User: The binder covers a patch of helices, strands and loops on a thioesterase-like protein from Alphaproteobacteria. How does it sit there?

Target: MTHAAPLGLWQETIRSEWTDYNRHMNVAYYTLVFDHAVDEFFSYVGLGRNYRETTTGSTFAVEHHITYNKEVVEGDEVRCETRLVGYDDKRIHHYHEMFHVGEGYLAATCEFLSLHVDLSTRRVSPFPTEKLDTLSDLLTAHSVLPEIENLGRIIKTPAPK

Starting binder: QFEFESFEEAERAFLFYQQLEMEFARELLEGDGDDGDDDEEFLEFFEFIDDLRDHLYAFFRNR

A model of the two together, with the target as the first chain:
Amino acid sequence: MTHAAPLGLWQETIRSEWTDYNRHMNVAYYTLVFDHAVDEFFSYVGLGRNYRETTTGSTFAVEHHITYNKEVVEGDEVRCETRLVGYDDKRIHHYHEMFHVGEGYLAATCEFLSLHVDLSTRRVSPFPTEKLDTLSDLLTAHSVLPEIENLGRIIKTPAPK
Amino acid sequence: QFEFESFEEAERAFLFYQQLEMEFARELLEGDGDDGDDDEEFLEFFEFIDDLRDHLYAFFRNR
């Protein structure tokens, strides 16, 4: 299967209920939009709800890091781009960018580390071989993408002058 | 089962459950599964998280 590089799996319109007094989207809803993109990503690689309902496997987020680059307001349309950064036998490192559709700017980024668990044993477990094959193909397809400049960066403490 | 009276309440619940999921996953990653006698508690927790996530998504999508 040919994979887009990056994937474009989620798009939605910002609702008024998601905005504050200044009509800017609250940070919680940036996270919600990314969570939807993550759900679509896991569905895309065959590790989403259908996988959990038909097997004993599931995935959980271990950590994520979000940057907020520019505001979006009620009525704006945003789209998410998703790329696979890396994986091993039990973990997936994936990265998402939220773009304002009308103006094209990068609104936010989100980096995730997710863990595969076998619910029947209650333990971290290897992905099934066919899923590792899917991840291998996807990683190869995404290897052509430019390096992510802020990947793995921590907050840098400012110092007074 | 889950009822939210405001978007603010649902926002707090959503952020809480993201944090809870991450703490749970980290404990699984760091532990060797030596608490294997708690099968029912583990599954109940997972089902609780999944159910809450579904209710939160329905709340946010319907508004």
């Amino acid at each position: 299967m040919t994979h887009a590089a990056p994937l474009g799996l989620w798009q939605e319109t910002i609702r008024s209920e998601w905005t504050d007094y200044n009509r800017h989207m609250n940070v919680a809803y940036y996270t919600l939009v990314f969570d939807h993109a993550v759900d679509e990503f896991f569905s895309y690689v065959g590790l989403g709800r259908n996988y959990r309902e038909t097997t004993t496997g599931s995935t959980f987020a271990v950590e994520h890091h979000i940057t907020y680059n520019k505001e979006v307001v009620e009525g704006d349309e945003v789209r998410c781009e998703t790329r696979l950064v890396g994986y091993d036998d039990k973990r997936i490192h994936h990265y998402h960018e939220m773009f304002h559709v009308g103006e094209g700017y990068l609104a936010a980024t989100c980096e995730f580390l997710s863990l595969h668990v076998d619910l029947s044993t209650r333990r971290v477990s290897p992905f099934p071989t066919e899923k590792l094959d899917t991840l291998s193909d996807l990683l190869t397809a995404h290897s052509v993408l430019p390096e992510i400049e802020n990947l793995g960066r921590i907050i840098k403490t400012p110092a007074p002058k | 089962q889950f009822e939210f009276e405001s978007f603010e309440e649902a926002e707090r619940a959503f952020l809480f459950y993201q944090q809870l999921e991450m703490e749970f996953a980290r404990e699984l990653l760091e532990g060797d599964g030596d608490d294997g006698d708690d099968d029912e508690e583990f599954l109940e927790f997972f089902e609780f998280i999944d159910d809450l996530r579904d209710h939160l998504y329905a709340f946010f999508r319907n508004r």

Reply: Its first helix crosses target A28, T31 and L32 and reaches the strand at target F60 to H64. Its second runs past target L119, R122, R52 and D35. The structures and all effects on binding are computed predictions, not measurements.

User: Each round alters the template, the best design so far. If it acquires L28V+E30A+E47S, which way would binding move?

Reply: Downward, most likely. Binder L28 rests against target V117, while binder E30 and E47 have no steady partners. Shortening the leucine may loosen that contact, but the variant has no reliable pose, and the substitutions cannot be judged separately.

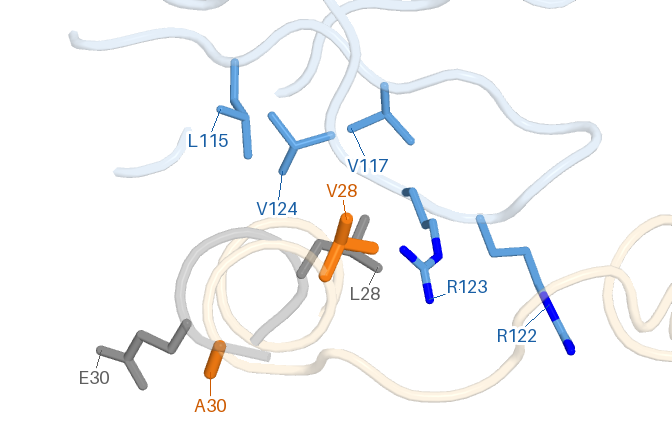
L28V and E30A near target L115, V117 and R122 to V124, with old side chains gray, new ones orange and target residues blue. In every panel, a dashed line is a polar contact in that particular model; some don't hold up in repeat predictions, and the text doesn't count them.

User: Does L15E+L29V cost us any binding?

Reply: Yes, a loss is predicted. These first-helix leucines touch target A28 and L115, respectively. Adding charge at one nonpolar contact or losing reach at the other could hurt, though the new placement is too uncertain to tell.

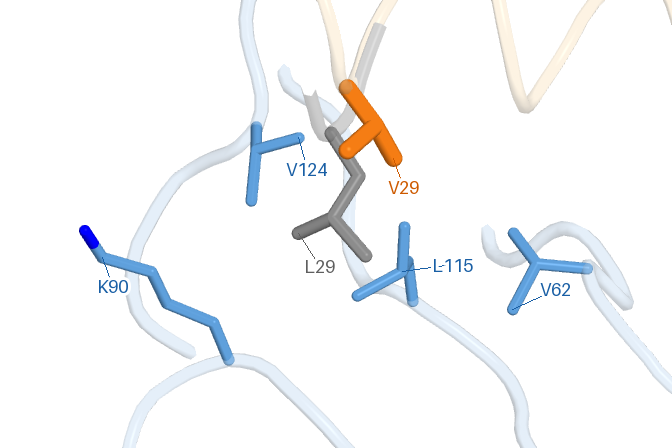
L29V near target V62, K90, L115 and V124.

User: Might L43D be expected to bind more poorly?

Reply: No, it should bind far better. On the binder's second helix, L43 only grazes target L119, whereas aspartate forms a salt bridge with target R122. Trading a little-used hydrophobic group for a complementary charge probably explains the gain. L43D enters the template.

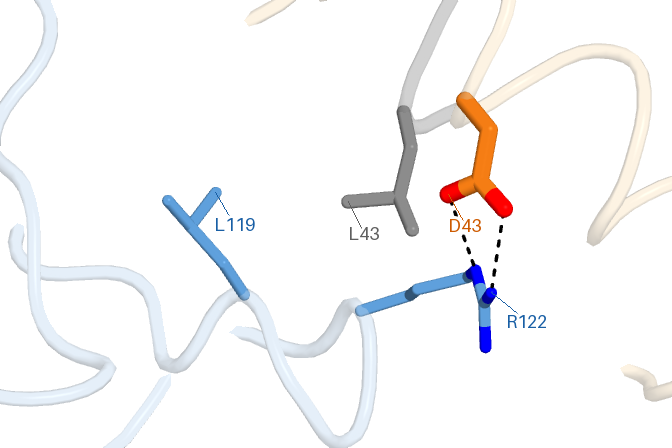
L43D beside target L119 and R122.

User: Is binding lower or higher after F46H?

Reply: Essentially the same, by prediction. Binder F46 lies against target R52, F60 and L119, and the more polar histidine keeps the latter two. Binder D50 loses its salt bridge to target R52, and binder R53 and Y57 lose their bonds to target D35, without evident cost. The template stays.

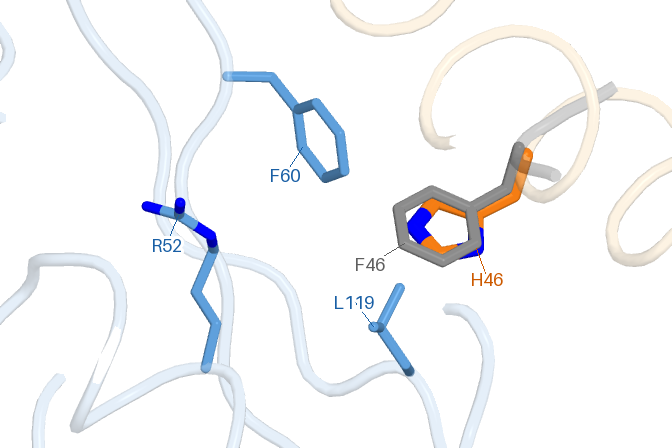
F46H among target R52, F60 and L119.

User: Suppose the template takes M22L+R26K+Y57R. Where does binding go?

Reply: Sharply down, most likely. Binder M22 lies along target A61 to H64, and binder R26 brushes that strand. Binder Y57 packs against target L32 and H36 and hydrogen-bonds to target D35. Branched leucine may fit the strand poorly, or arginine may be no replacement for the ring, but no dependable pose emerges.

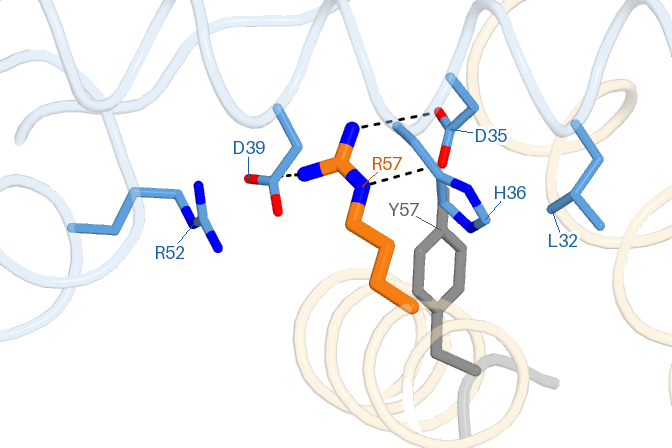
Y57R near target L32, D35, H36, D39 and R52.

User: Is there a price for L15M?

Reply: None is predicted; binding holds. Methionine covers target A28 as leucine does, so either nonpolar side chain seems adequate. With no gain, the template keeps leucine.

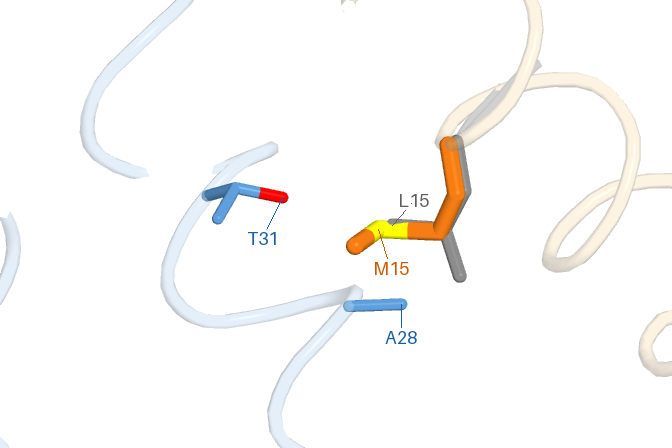
L15M beside target A28 and T31.

User: Should we expect weaker binding from E11F+D39S+R63Y?

Reply: No, it should be similar. Binder F11 keeps the glutamate's packing on target A28 and Y29 and adds L32, and binder Y63 settles against target R15. Binder S39 still touches target R122 but gives up the salt bridge. Gains and losses may cancel, and none of these is carried forward.

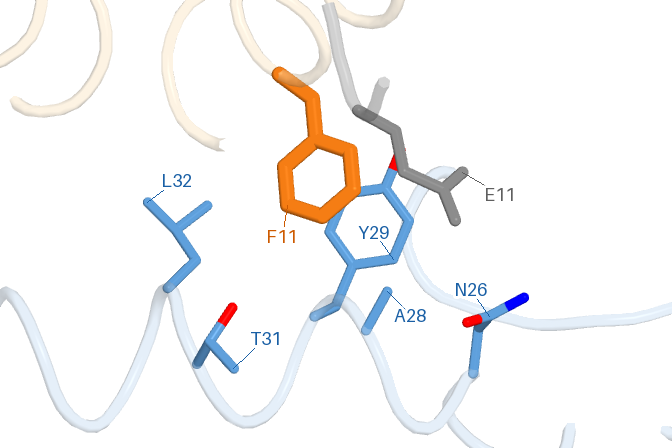
E11F near target N26, A28, Y29, T31 and L32.

User: Does F42R+D43Y lower binding or raise it?

Reply: It lowers predicted binding. Arginine at binder position 42 hydrogen-bonds to the backbone of target R122, but loses the phenylalanine's contact with target L119 and brings positive charge near target R123. Tyrosine merely packs against target R122, and the salt bridges from binder positions 43 and 39 vanish. This basic loop seems to prefer acidic partners.

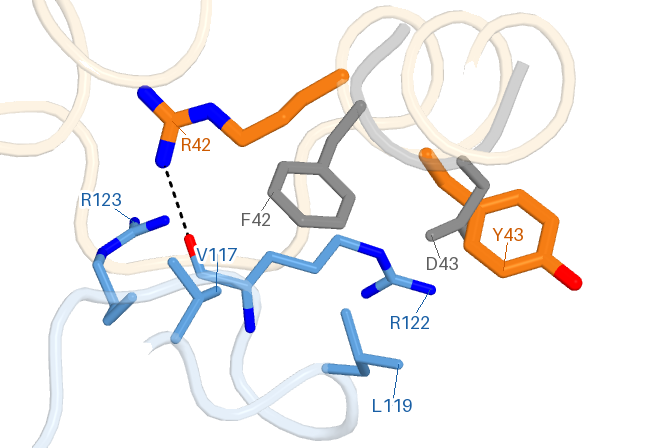
F42R and D43Y by target V117, L119, R122 and R123.

User: Which direction would G33W take binding?

Reply: Probably nowhere. Glycine in the binder's connecting loop makes a backbone hydrogen bond to target R123, while tryptophan finds no lasting contact. That bond appears dispensable, and the template is unchanged.

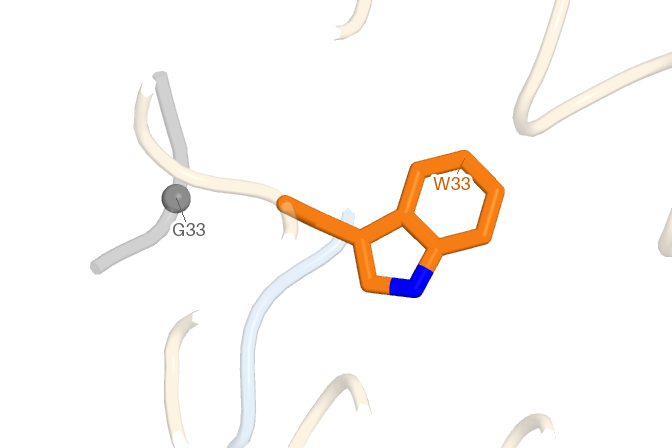
G33W, with the old binder laid onto the new pose and no target residue close enough to draw.

User: Do we give up any binding with F14I+F24Q?

Reply: Yes, a great deal, as modelled. On the first helix, binder F14 spans target T31, L32 and D35, and binder F24 meets target F60. Smaller isoleucine and polar glutamine plausibly cover these surfaces less well. The pose becomes uncertain, and either substitution could be responsible.

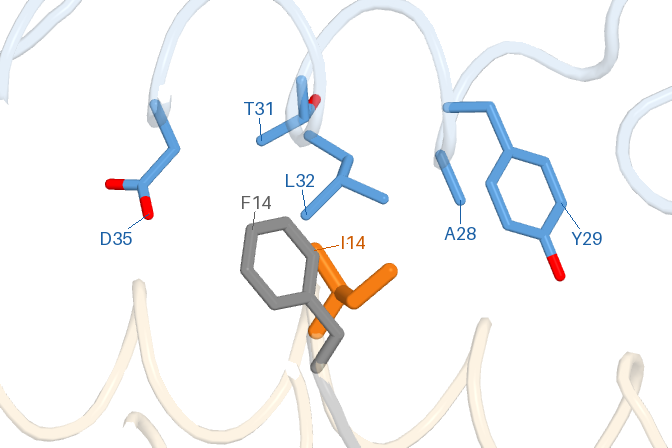
F14I near target A28, Y29, T31, L32 and D35.

User: Might F46N bind worse?

Reply: No, similar binding is expected. Asparagine hardly reaches target F60 and L119, which the phenylalanine packs against, while binder L29 picks up target V62. Together with histidine, this suggests that position 46 does not need a large hydrophobic ring. The template stands.

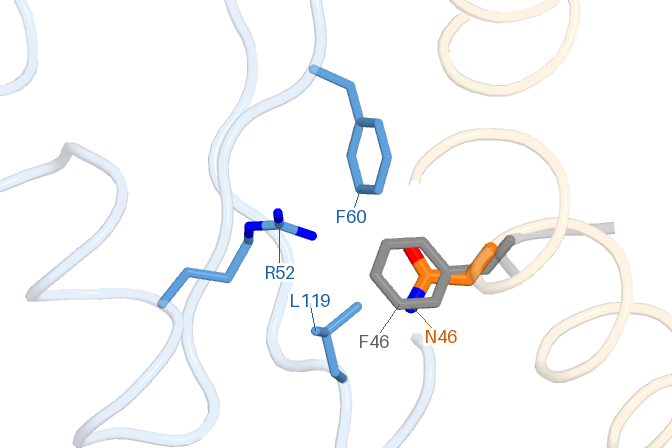
F46N among target R52, F60 and L119.

User: Is binding weaker or stronger with D39P+F42Q+R53Y?

Reply: Weaker, in the prediction. Binder P39 loses the aspartate's hold on target R122, and proline may also disturb the second helix. Binder Q42 keeps target R122 but loses L119. Binder R53 forms salt bridges with target D35 and D39, which neutral tyrosine only skims. Any of these losses could contribute.

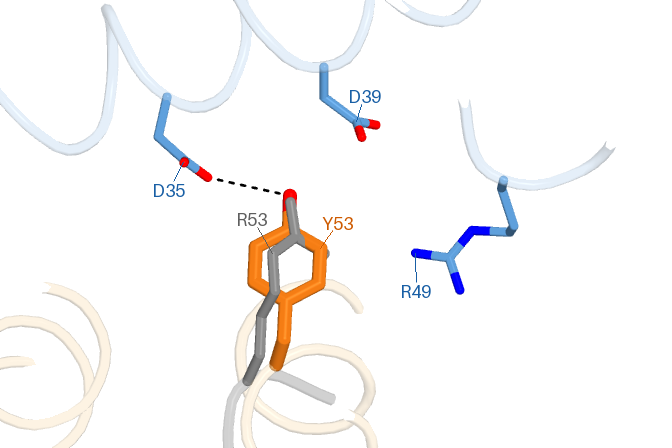
R53Y near target D35, D39 and R49.

User: If the template gains F7I+R26F+D32Q, how would binding shift?

Reply: Steeply downward, most likely. Binder F7 packs against target R15 and E17, with a backbone hydrogen bond to target Y29. Binder R26 only brushes target V62 and E63, as binder D32 does target R123. Losing the ring at position 7 is a reasonable suspect, but there is no trustworthy pose to confirm it.

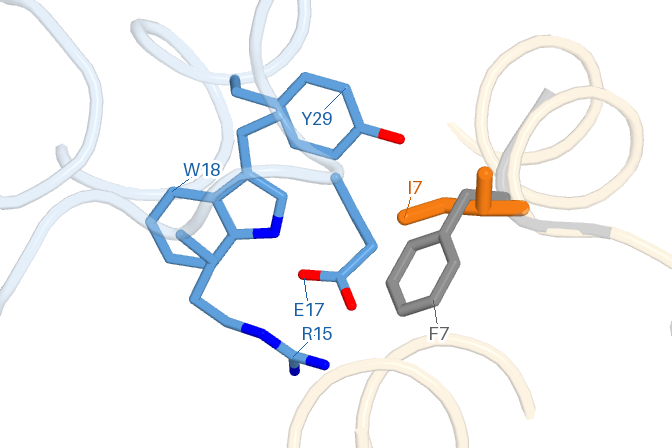
F7I near target R15, E17, W18 and Y29, with the variant laid onto the earlier design's pose.

User: Does L28V+F42Y+F46H cost binding?

Reply: Yes, a large loss is predicted, and the binder has no convincing placement. F46H alone is neutral, which points toward the shorter valine by target V117, the added hydroxyl by target L119 and R122, or the combination. Both variants containing L28V fare poorly, though neither isolates it.

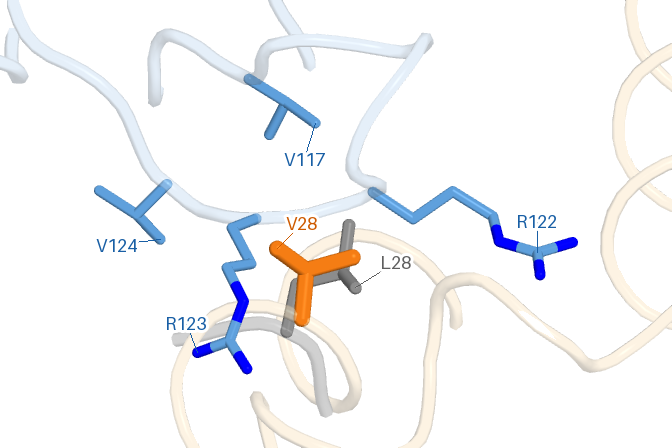
L28V near target V117, R122, R123 and V124.

User: Would A25F be expected to weaken binding?

Reply: No, it should stay about level. Binder A25 touches target V62, while the larger ring reaches target F60 and V117. Meanwhile binder F24 loses target F60, and binder E21 loses its backbone hydrogen bond to target A61. The bulk seems to exchange contacts without net benefit, so alanine stays.

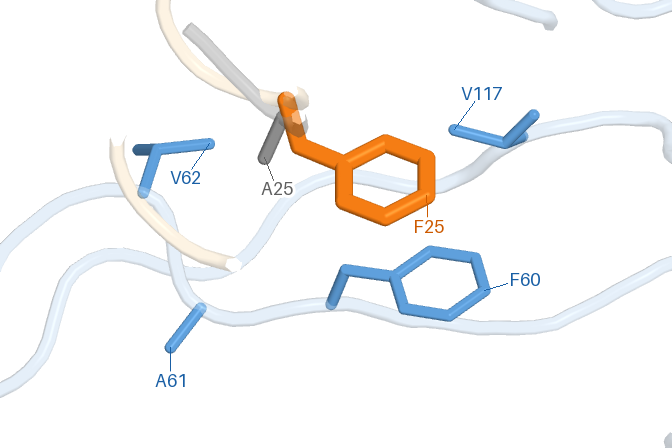
A25F among target F60, A61, V62 and V117.

User: Is binding lower or higher after E30A+F45M?

Reply: Higher, by prediction. Neither position has a steady target contact before or after, although binder F42 gains packing against target V117. The effect may be indirect, since the contacts do little to explain it. Both substitutions join L43D in the template.

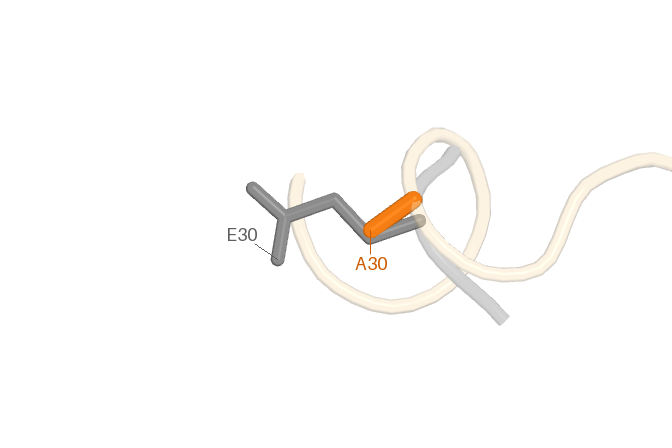
E30A, with no target residue close enough to draw.

User: With E3T+F46I+R63H added, which way would binding move?

Reply: Upward, most likely. Binder position 3 remains without a steady partner. Binder I46 keeps target F60 and L119 but drops R52, and binder H63 retains the arginine's backbone hydrogen bond to target R15. In the connecting loop, binder D34 gains a backbone hydrogen bond to target R123, while binder F42 loses target V117. No single substitution can be credited, and all are carried forward.

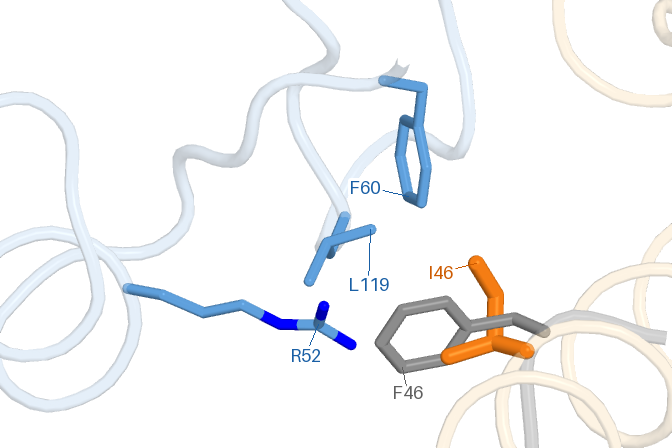
F46I among target R52, F60 and L119.

User: Which design is best overall, and what does this target want?

Reply: The best carries E3T+E30A+L43D+F45M+F46I+R63H. Its interface is modelled with confidence, and it is predicted to bind far better than the start.

Final binder: QFTFESFEEAERAFLFYQQLEMEFARELLAGDGDDGDDDEEFDEMIEFIDDLRDHLYAFFRNH

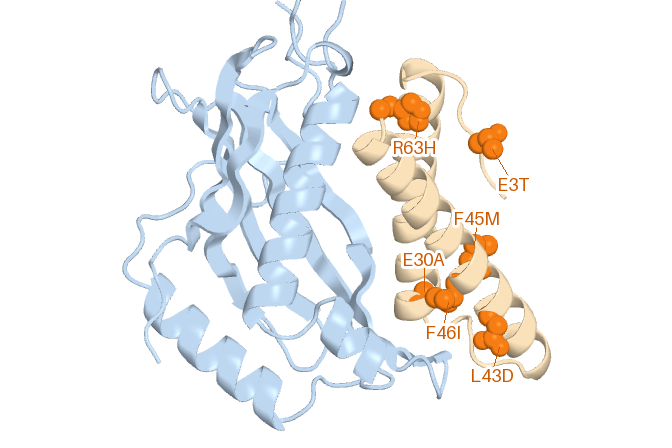
The whole final complex, with the target pale blue, the binder pale orange and side chains that differ from the start as orange spheres.

The predictions most clearly favor aspartate at binder position 43, facing target R122. The best design also pairs binder D39 with target R122, binder D50 with target R52, and binder R53 with target D35 and D39, though some of these bridges can disappear without a predicted loss.

They also favor keeping the broad packing surface: aromatic rings at binder positions 7, 14 and 57 over the target's helical face, methionine at 22 and phenylalanine at 24 along the strand, and L28, L29 and F42 against target V117, L115 and L119. That evidence is less direct, because these residues change only in combinations.

Binder position 15 accepts leucine or methionine, and 46 tolerates varied side chains, with isoleucine in the best design. Extra bulk at 25 or 33 brings no predicted gain. The changes to avoid, on these predictions, are shortening the packing residues or making them polar, removing the acid at 43, and placing positive charge beside target R122 and R123.